Designing a minibinder against an RlpA-like barrel protein

The target is an RlpA-like protein double-psi beta-barrel domain-containing protein from Agaricomycetidae, and the sequence may cover just one domain of it.

Target sequence: MVAKVLRGLTFVLSVSFWSTGVLGALEDINEIQSRDVPTPGQPVSGGFATYFSQNGLAGACGQVHADSALIAAMDIAIFSNSLCGQLVRITNTQNQKNVTVAIADECSTCQNAESIDLSLGAFEAIADLEQGTVPIMWTLL

The binder is a helical miniprotein of 93 residues that starts as: QHVSEQDIQELETRLAMLENRLQDAYRYARENGGDGDEDIEDVMEDAMNADDEDADEETRRRHQFYRKQANRIENLYFIIYPRRRRIAEALAQ

Computed backbone of the complex, before any changes:
Amino acid sequence: MVAKVLRGLTFVLSVSFWSTGVLGALEDINEIQSRDVPTPGQPVSGGFATYFSQNGLAGACGQVHADSALIAAMDIAIFSNSLCGQLVRITNTQNQKNVTVAIADECSTCQNAESIDLSLGAFEAIADLEQGTVPIMWTLL
Amino acid sequence: QHVSEQDIQELETRLAMLENRLQDAYRYARENGGDGDEDIEDVMEDAMNADDEDADEETRRRHQFYRKQANRIENLYFIIYPRRRRIAEALAQ
């Protein structure tokens, strides 16, 4: 029964609807599904933390947070709306301070996939703002 | 305090990475905003000053896009300026 449903749907839709441009939509879905989301509990290293203020502009998860809220913007290679509200524990590898934050936004200009843009409150929990950027490791919880 | 030559090189490397991020942010705003070859700083400033009360939905979305990009660029400058200052101070010692 499972093979019937999956093959029936895929075969009928793919063959019957080729003239509707369904392939383009499937390609977009496949591209989204291939994002490299790290395994919960697995440490991620090689990234840097920076900081941001929303200044009243909602993030990709749709909410506006105070600067004191503990939130993060994740690199676009990792981010999807399904991650909104998920928790990340972030450790500054220079001083071993850590903070746990909720994912609230995507970062289109992060340095690499391992880098995280932190709210002011989250960054201040692990670093001085005058440092600007610090090396980190992190774990999706 | 005295800043070593090696410390200055590390600061410069980190600054170059941040400057590349800033250029990437400007390029992203230019390429995704739909206003072509207009001066991107003028376009973002216009969006930040705009009154969206009577704007249609497409104009409102475009202004929201530029406001968010302007905010990202401002956040990057906030990080970059103290590092530029630290390097300038270290070279003056």
């Amino acid at each position: 029964m499972v093979a019937k449903v999956l093959r029936g749907l895929t075969f009928v839709l793919s063959v019957s609807f080729w003239s509707t441009g369904v392939l383009g939509a499937l390609e977009d879905i496949n591209e989204i599904q291939s994002r490299d989301v790290p395994t919960p509990g697995q440490p991620v290293s090689g990234g840097f933390a920076t900081y941001f203020s929303q200044n009243g502009l909602a993030g990709a998860c749709g909410q506006v947070h105070a600067d004191s809220a503990l939130i993060a913007a994740m690199d676009i290679a990792i981010f999807s709306n399904s991650l909104c509200g998920q928790l990340v524990r972030i450790t500054n590898t220079q001083n071993q301070k850590n903070v746990t934050v909720a994912i609230a936004d995507e970062c289109s200009t992060c340095q690499n996939a391992e880098s995280i843009d932190l709210s002011l409150g989250a960054f201040e929990a692990i670093a001085d703002l005058e440092q600007g950027t610090v090396p980190i490791m992190w774990t999706l919880l | 305090q005295h800043v070593s030559e090696q410390d200055i090189q590390e600061l410069e490397t980190r600054l170059a990475m941040l400057e590349n991020r800033l250029q990437d942010a400007y390029r992203y705003a230019r390429e995704n905003g739909g206003d072509g070859d207009e001066d991107i700083e003028d376009v973002m400033e216009d969006a930040m000053n705009a009154d969206d009360e009577d704007a249609d939905e497409e104009t409102r979305r475009r202004h929201q896009f530029y406001r968010k990009q302007a905010n990202r660029i401002e956040n990057l400058y906030f990080i970059i300026y103290p590092r530029r200052r630290r390097i300038a101070e270290a070279l003056a010692q």

The site combines strands and loops. It includes the target's aromatic F48, Y51 and F52, its acidic D105, its polar loop from S108 to Q111, and its stretch from E130 to T133. Binder helices 1 and 3 face this surface. Every structure and binding outcome here is a computed prediction, with no affinity measurement behind it.

Each mutant is made from, and compared with, the best design so far. Mutations always refer to the binder, and target residues are identified as such.

1. Problem: A25 in helix 1 only grazes target T109, and P82 in helix 3 has no steady contact. What does A25S/P82L do? Solution: It ranks worse, and the starting design stays. The mutant has no reliable placement on the target, so there are no new contacts to explain the loss or to separate the two mutations.

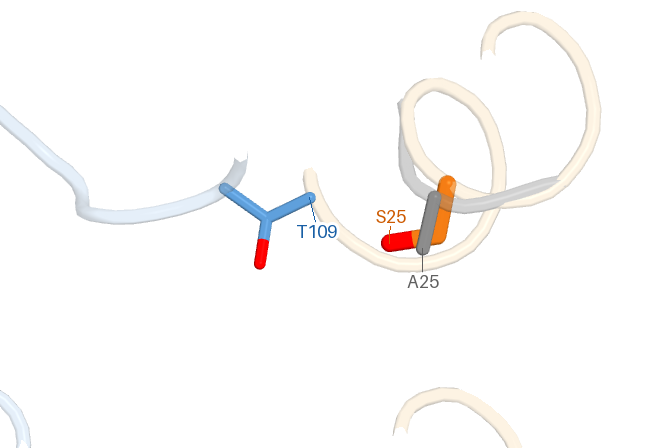
A25S laid onto the earlier pose near target T109, with the old side chain gray, the new one orange and target residues blue. Each close-up shows one of several predicted models, with close polar atoms joined by dashes; the description keeps to bonds found in a majority of the models.

2. Problem: R14 in helix 1 brushes target F48 and T133, while in helix 3 R72 hydrogen-bonds to target S108 and P82 has no steady partner. How does R14Y/R72F/P82H fare? Solution: Predicted binding is weaker, with no dependable pose, and the mutant is dropped. Phenylalanine cannot supply arginine's hydrogen bond, which may be part of the cause.

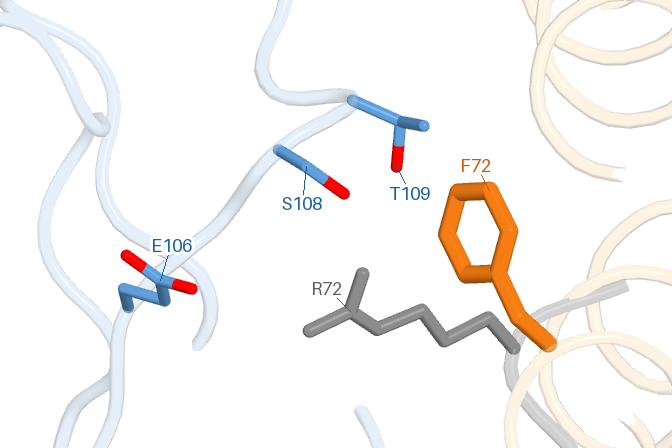
R72F laid onto the earlier pose beside target E106, S108 and T109.

3. Problem: P82 makes no lasting contact, and its neighbor R83 hydrogen-bonds to the backbone of target Q131. What follows from P82L/R83Q? Solution: The mutant ranks far better and becomes the best design so far. The pose shifts, L82 packs against target E130, and Q83 only skims target Q131 and G132. Binder R85 gains a salt bridge to target E130, and binder R86 rests against target Q131. Leucine plausibly offers more nonpolar surface and a more regular helix than proline, but P82L was also in mutant 1, so its value may depend on its companion.

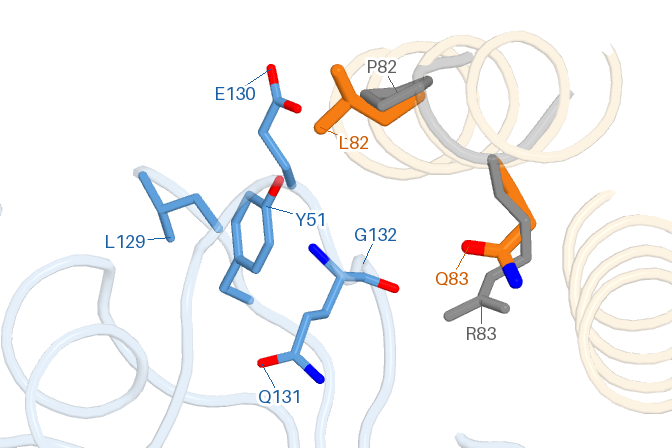
P82L/R83Q near target Y51 and L129 to G132, with the old binder laid onto the new pose.

4. Problem: In helix 3, N75 packs against target F52 and hydrogen-bonds to the backbone of target S53, L76 grazes target T109, and L82 lies against target E130. What about N75S/L76M/L82I? Solution: Predicted binding is much weaker, so none is kept. In a shifted pose M76 packs against target T109, but S75 and I82 hardly reach the target. Binder R72 trades its bond to target S108 for a salt bridge to target D117. Serine is probably too short, and isoleucine's early branch may fit less well than leucine.

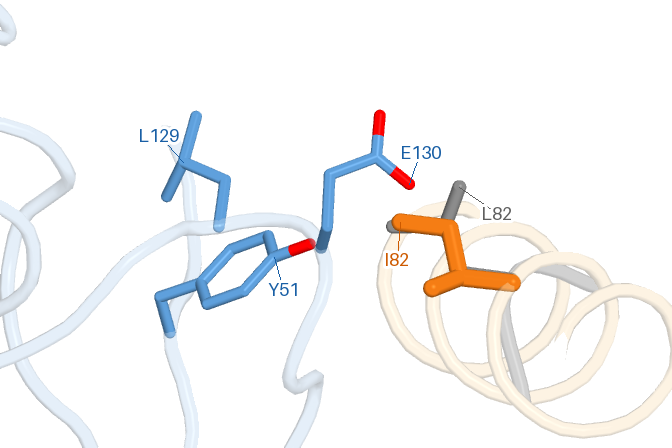
L82I beside target Y51, L129 and E130.

5. Problem: E19 in helix 1 has no steady contact, and L82 packs against target E130. Where does E19Y/L82Q rank? Solution: It ranks far worse and is discarded. No trustworthy complex emerges. A polar amide may be a poor substitute for leucine's packing surface, although E19Y could also contribute.

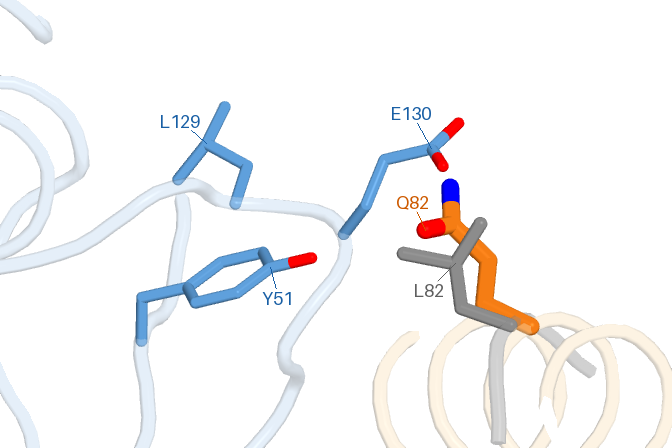
L82Q laid onto the earlier pose near target Y51, L129 and E130.

6. Problem: A25 now packs against target T109, and F78 in helix 3 against target Y51. What is the effect of A25S/F78P? Solution: The pair is expected to help and is carried forward. S25 hydrogen-bonds to target T109, a natural match of small hydroxyl side chains, while P78 has no steady contact. The pose shifts, adding a salt bridge from binder R21 to target D117 and a hydrogen bond from binder Q83 to target T133. Proline usually disturbs helices, but may help reseat this one. A25S was also in mutant 1, so context seems to matter.

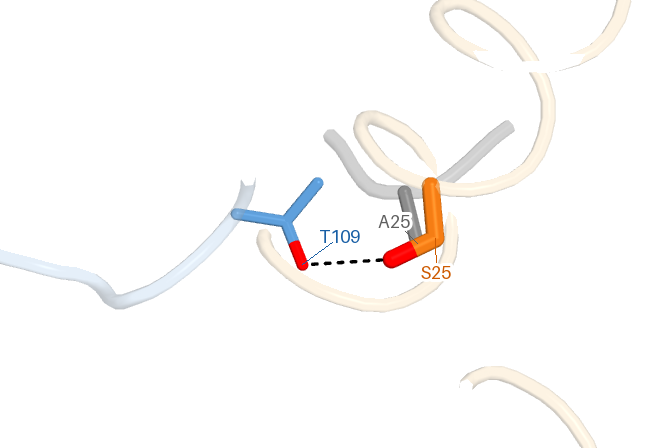
A25S beside target T109.

7. Problem: V43 in helix 2 and A70 and L91 in helix 3 all lack steady target contacts. What does V43A/A70R/L91R change? Solution: Predicted binding is stronger, and all three mutations are kept. The new residues make no steady contact either, yet binder L18 now packs against target Q111, and binder D24 and Y28 against target T109. The effect is presumably indirect, and the contacts do not reveal its cause.

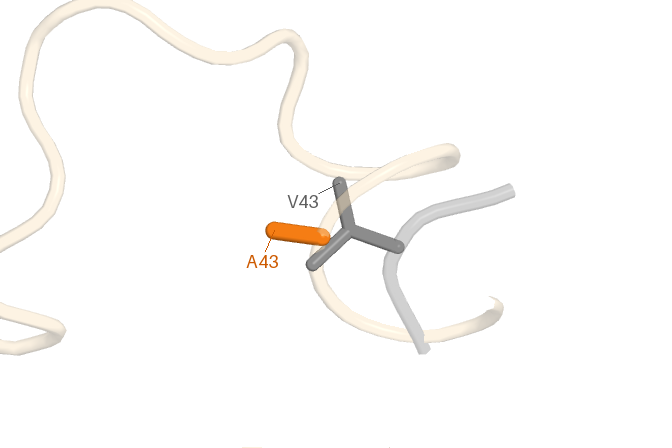
V43A, with no target residue close enough to draw.

8. Problem: N75 meets target F52 and the backbone of target S53, while I79, a helical turn away, packs against target T50, Y51 and G132. How does N75H/I79L compare? Solution: It ranks far worse and is set aside. H75 hydrogen-bonds to the backbone of target Y51 and F52 instead of S53, and L79 loses target T50. Binder R14, L18 and R21 also lose some packing. Asparagine and isoleucine apparently fit this strand in a way that even related side chains do not.

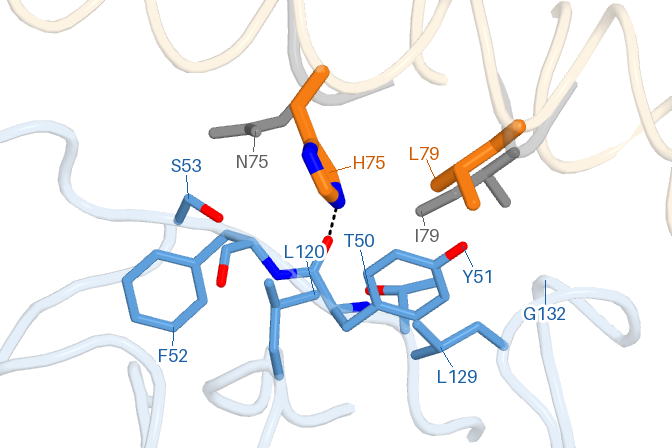
N75H/I79L near target T50 to S53, L120, L129 and G132.

9. Problem: R72 now forms a salt bridge with target D105 and hydrogen-bonds to target S108 and the backbone of target E106. R85 pairs with target E130. What comes of R72P/R85Q? Solution: This is expected to hurt greatly and is not kept. No convincing pose is found. Both mutations remove a positive charge facing an acidic target residue, and proline may also distort helix 3.

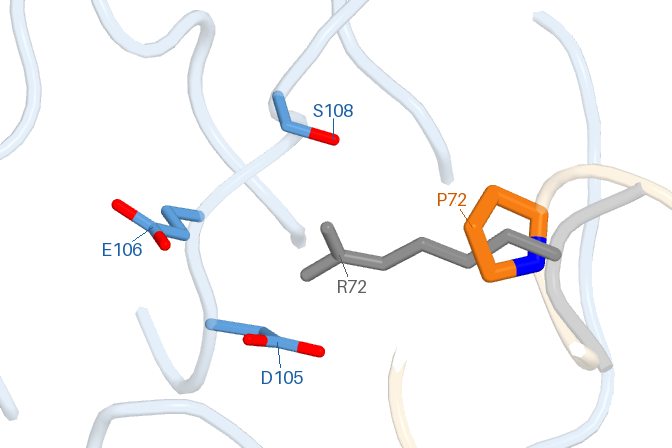
R72P laid onto the earlier pose beside target D105, E106 and S108.

10. Problem: S25 hydrogen-bonds to target T109, and R72 engages target D105, E106 and S108. What does S25Q/R72Q do? Solution: Predicted binding is weaker, so the best design so far stands. Q25 still bonds to target T109 and also packs against it, but Q72 has no steady partner, and several helix 1 contacts disappear. The likelier cause is that glutamine lacks arginine's reach and charge.

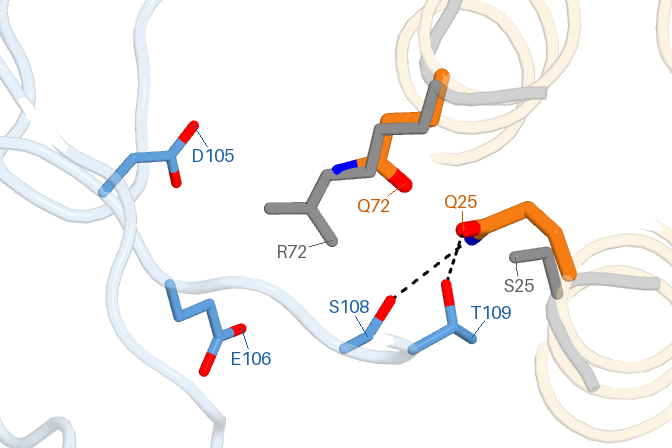
S25Q/R72Q near target D105, E106, S108 and T109.

11. Problem: Along helix 3, R67 packs against target L57, R72 pairs with target D105 and bonds to target E106 and S108, and I79 covers target T50, Y51 and G132. How does R67Y/R72Q/I79N fare? Solution: The mutant ranks far worse, cannot be placed reliably, and is dropped. Losing the charge at 72 together with the nonpolar side chain at 79 may be the reason, while the share of R67Y is unknown.

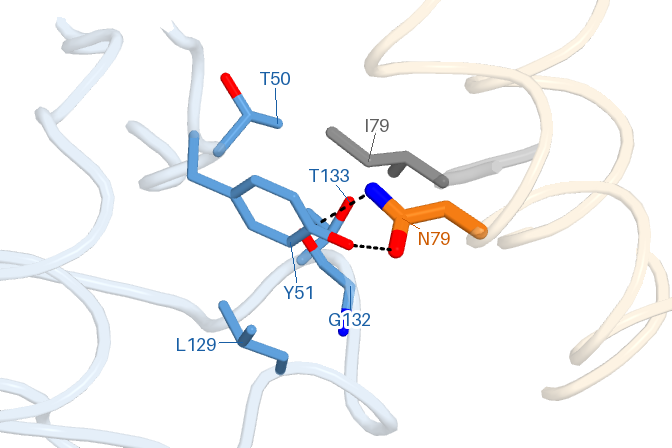
I79N near target T50, Y51, L129, G132 and T133.

12. Problem: In helix 1, L18 packs against target Q111 and T133, and Y28 against target S108 and T109. What happens with L18F/Y28S? Solution: Predicted binding is much weaker, and neither is retained. F18 meets target T50 and T133, while S28 makes no steady contact. Despite some gains nearby, binder M17 leaves target F48, and binder R21 loses hydrogen bonds to target T50 and T109. The larger ring at 18 may displace R21, and serine seems too small to cover the loop as tyrosine does.

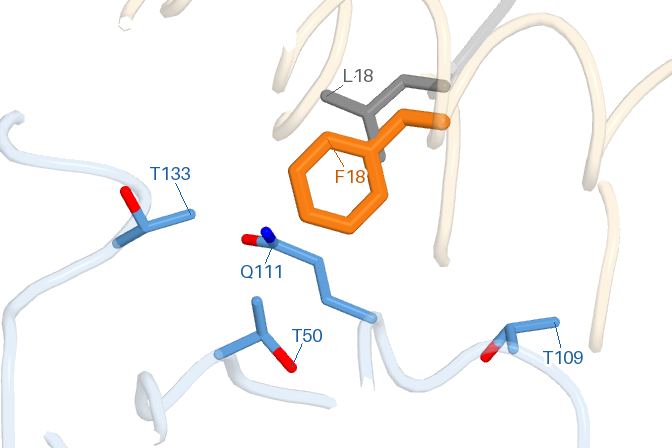
L18F near target T50, T109, Q111 and T133, with the old binder laid onto the new pose.

13. Problem: M17 in helix 1 packs against target F48 and Q111, I79 against target T50, Y51 and G132, and L82 against target E130 and G132. Where does M17L/I79H/L82Q rank? Solution: It ranks far worse and is discarded, with no dependable pose to inspect. Making both 79 and 82 more polar probably spoils their shared packing surface, in line with mutants 5 and 11.

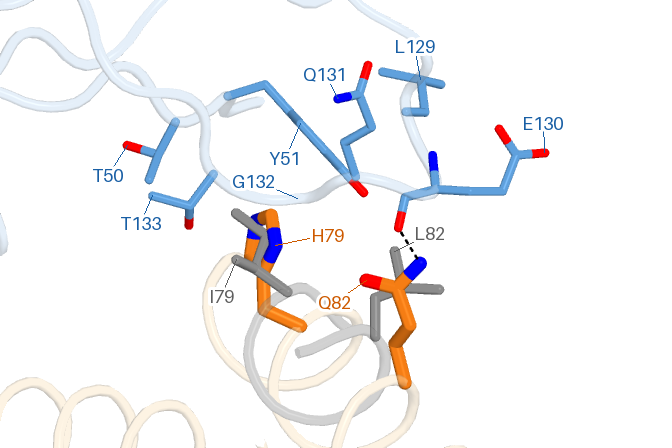
I79H/L82Q near target T50, Y51 and L129 to T133.

14. Problem: In helix 3, K68 forms a salt bridge with target D105, and Q83 hydrogen-bonds to target T133. What is the effect of K68Y/Q83E? Solution: The pair is expected to hurt and is left behind. Y68 hydrogen-bonds to target D105 without the charge pairing, and E83 only brushes target Q131 and T133. Binder R72 gains target D117 but loses target S108. Removing a positive charge and adding a negative one probably suits this acidic site poorly.

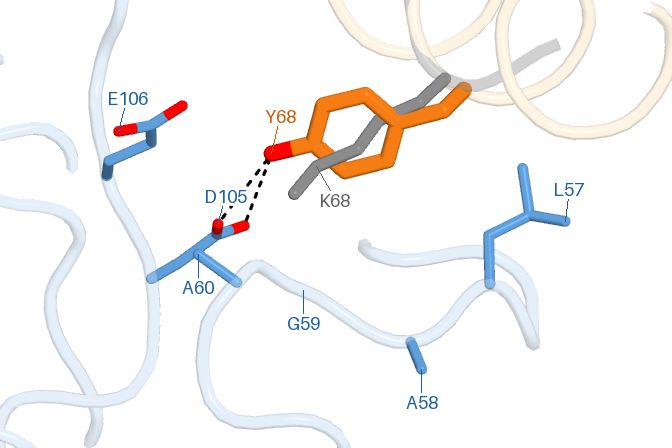
K68Y near target L57 to A60, D105 and E106.

15. Problem: Y28 lies against target S108 and T109. R86, late in helix 3, packs against target Q131 and hydrogen-bonds to the backbone of target Q131 and T133. What about Y28G/R86Y? Solution: Predicted binding is far weaker, no reliable complex forms, and the mutant is dropped. Glycine removes the ring and may loosen helix 1, while tyrosine is unlikely to reproduce arginine's backbone bonds.

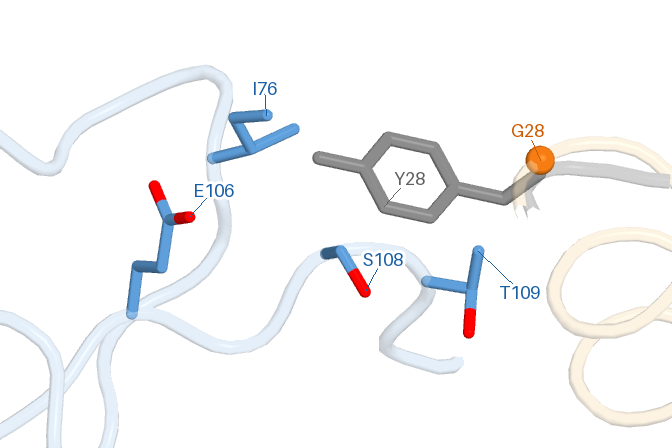
Y28G laid onto the earlier pose near target I76, E106, S108 and T109.

16. Problem: R14 packs against target F48. R21, also in helix 1, hydrogen-bonds to target T50, T109 and Q111, packs along target T109 to Q111, and pairs with target D117. How does R14D/R21D compare? Solution: It ranks far worse and is not kept. The binder adopts a different pose, where D21 pairs with target R89 and D14 grazes target L141. Aspartate is short and would repel target D117, which likely disfavors the original arrangement.

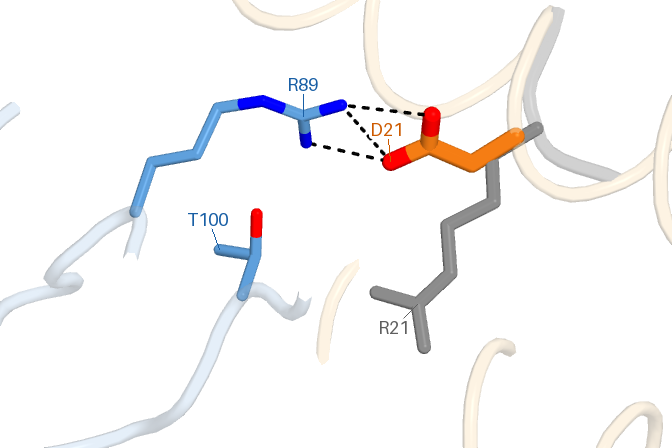
R21D near target R89 and T100, with the old binder laid onto the new pose.

17. Problem: R14 rests on target F48, L18 on target Q111 and T133, and Q69 in helix 3 just reaches target S108. What does R14G/L18A/Q69E do? Solution: It is expected to hurt badly, and the best design so far remains. E69 gains a hydrogen bond to target S108, but G14 and A18 make no steady contact, and binder R21, Y28 and Q83 lose interactions. The added bond apparently cannot repay the lost packing along helix 1.

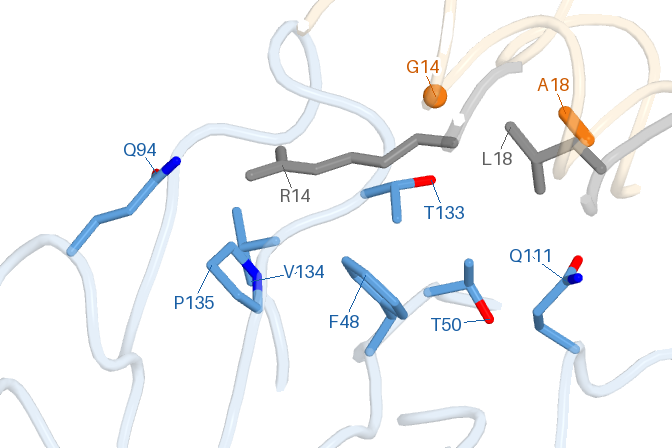
R14G/L18A near target F48, T50, Q94, Q111 and T133 to P135.

18. Problem: M17 packs against target F48 and Q111, and I79 against target T50, Y51 and G132. What follows from M17F/I79Q? Solution: Predicted binding is much weaker, and neither mutation is kept. F17 leaves target F48 to lie against target T50, Q111 and T133, while binder R14 and L18 lose their packing. Q79 hydrogen-bonds to the backbone of target Y51 but gives up target T50 and G132. The rigid ring may crowd its neighbors, and new polar bonds seem not to replace isoleucine's fit.

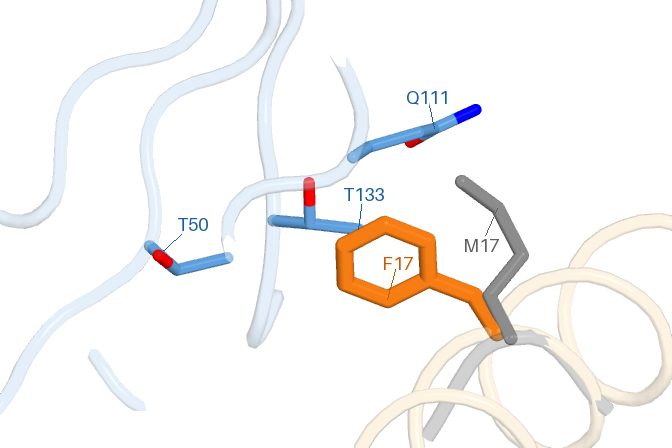
M17F near target T50, Q111 and T133, with the old binder laid onto the new pose.

The best design overall is mutant 7, which carries A25S/V43A/A70R/F78P/P82L/R83Q/L91R. It ranks far better than the start and has a confidently predicted interface.

Final sequence: QHVSEQDIQELETRLAMLENRLQDSYRYARENGGDGDEDIEDAMEDAMNADDEDADEETRRRHQFYRKQRNRIENLYPIIYLQRRRIAEARAQ

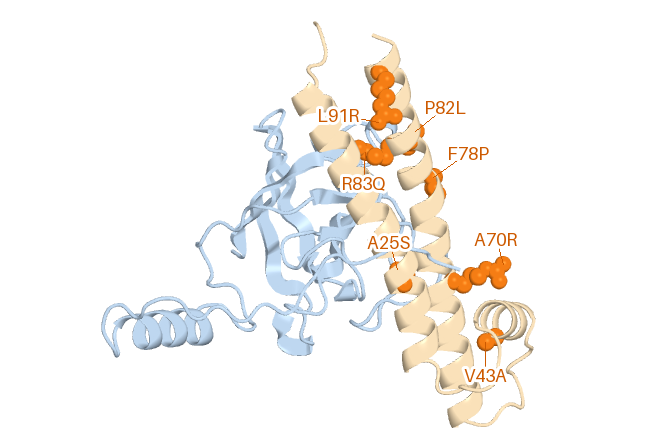
The whole final complex, with the target pale blue, the binder pale orange, and side chains that differ from the start as orange spheres.

What does this target want from a binder? Because mutations always came in groups, each preference is an inference. On helix 1, the predictions favor a long, positive R21 reaching target T50, the T109 loop and D117. Around it they favor substantial packing side chains, with R14 and M17 at target F48, L18 at target Q111 and T133, and Y28 over target S108 and T109. A small hydroxyl at 25 can bond to target T109.

On helix 3, they favor positive K68 and R72 facing target D105 and R85 facing target E130. They also favor side chains that hydrogen-bond to the target backbone at N71, N75 and R86, a neutral amide at 83, and nonpolar I79 and L82 between target Y51, E130 and G132.

The predictions disfavor removing or reversing those positive charges, shrinking 14, 18 or 28, placing phenylalanine at 17 or 18, and making 79 or 82 polar. Even swaps between leucine and isoleucine at 79 and 82 appear only in mutants that rank far worse, which suggests that shape matters there as well as nonpolar character.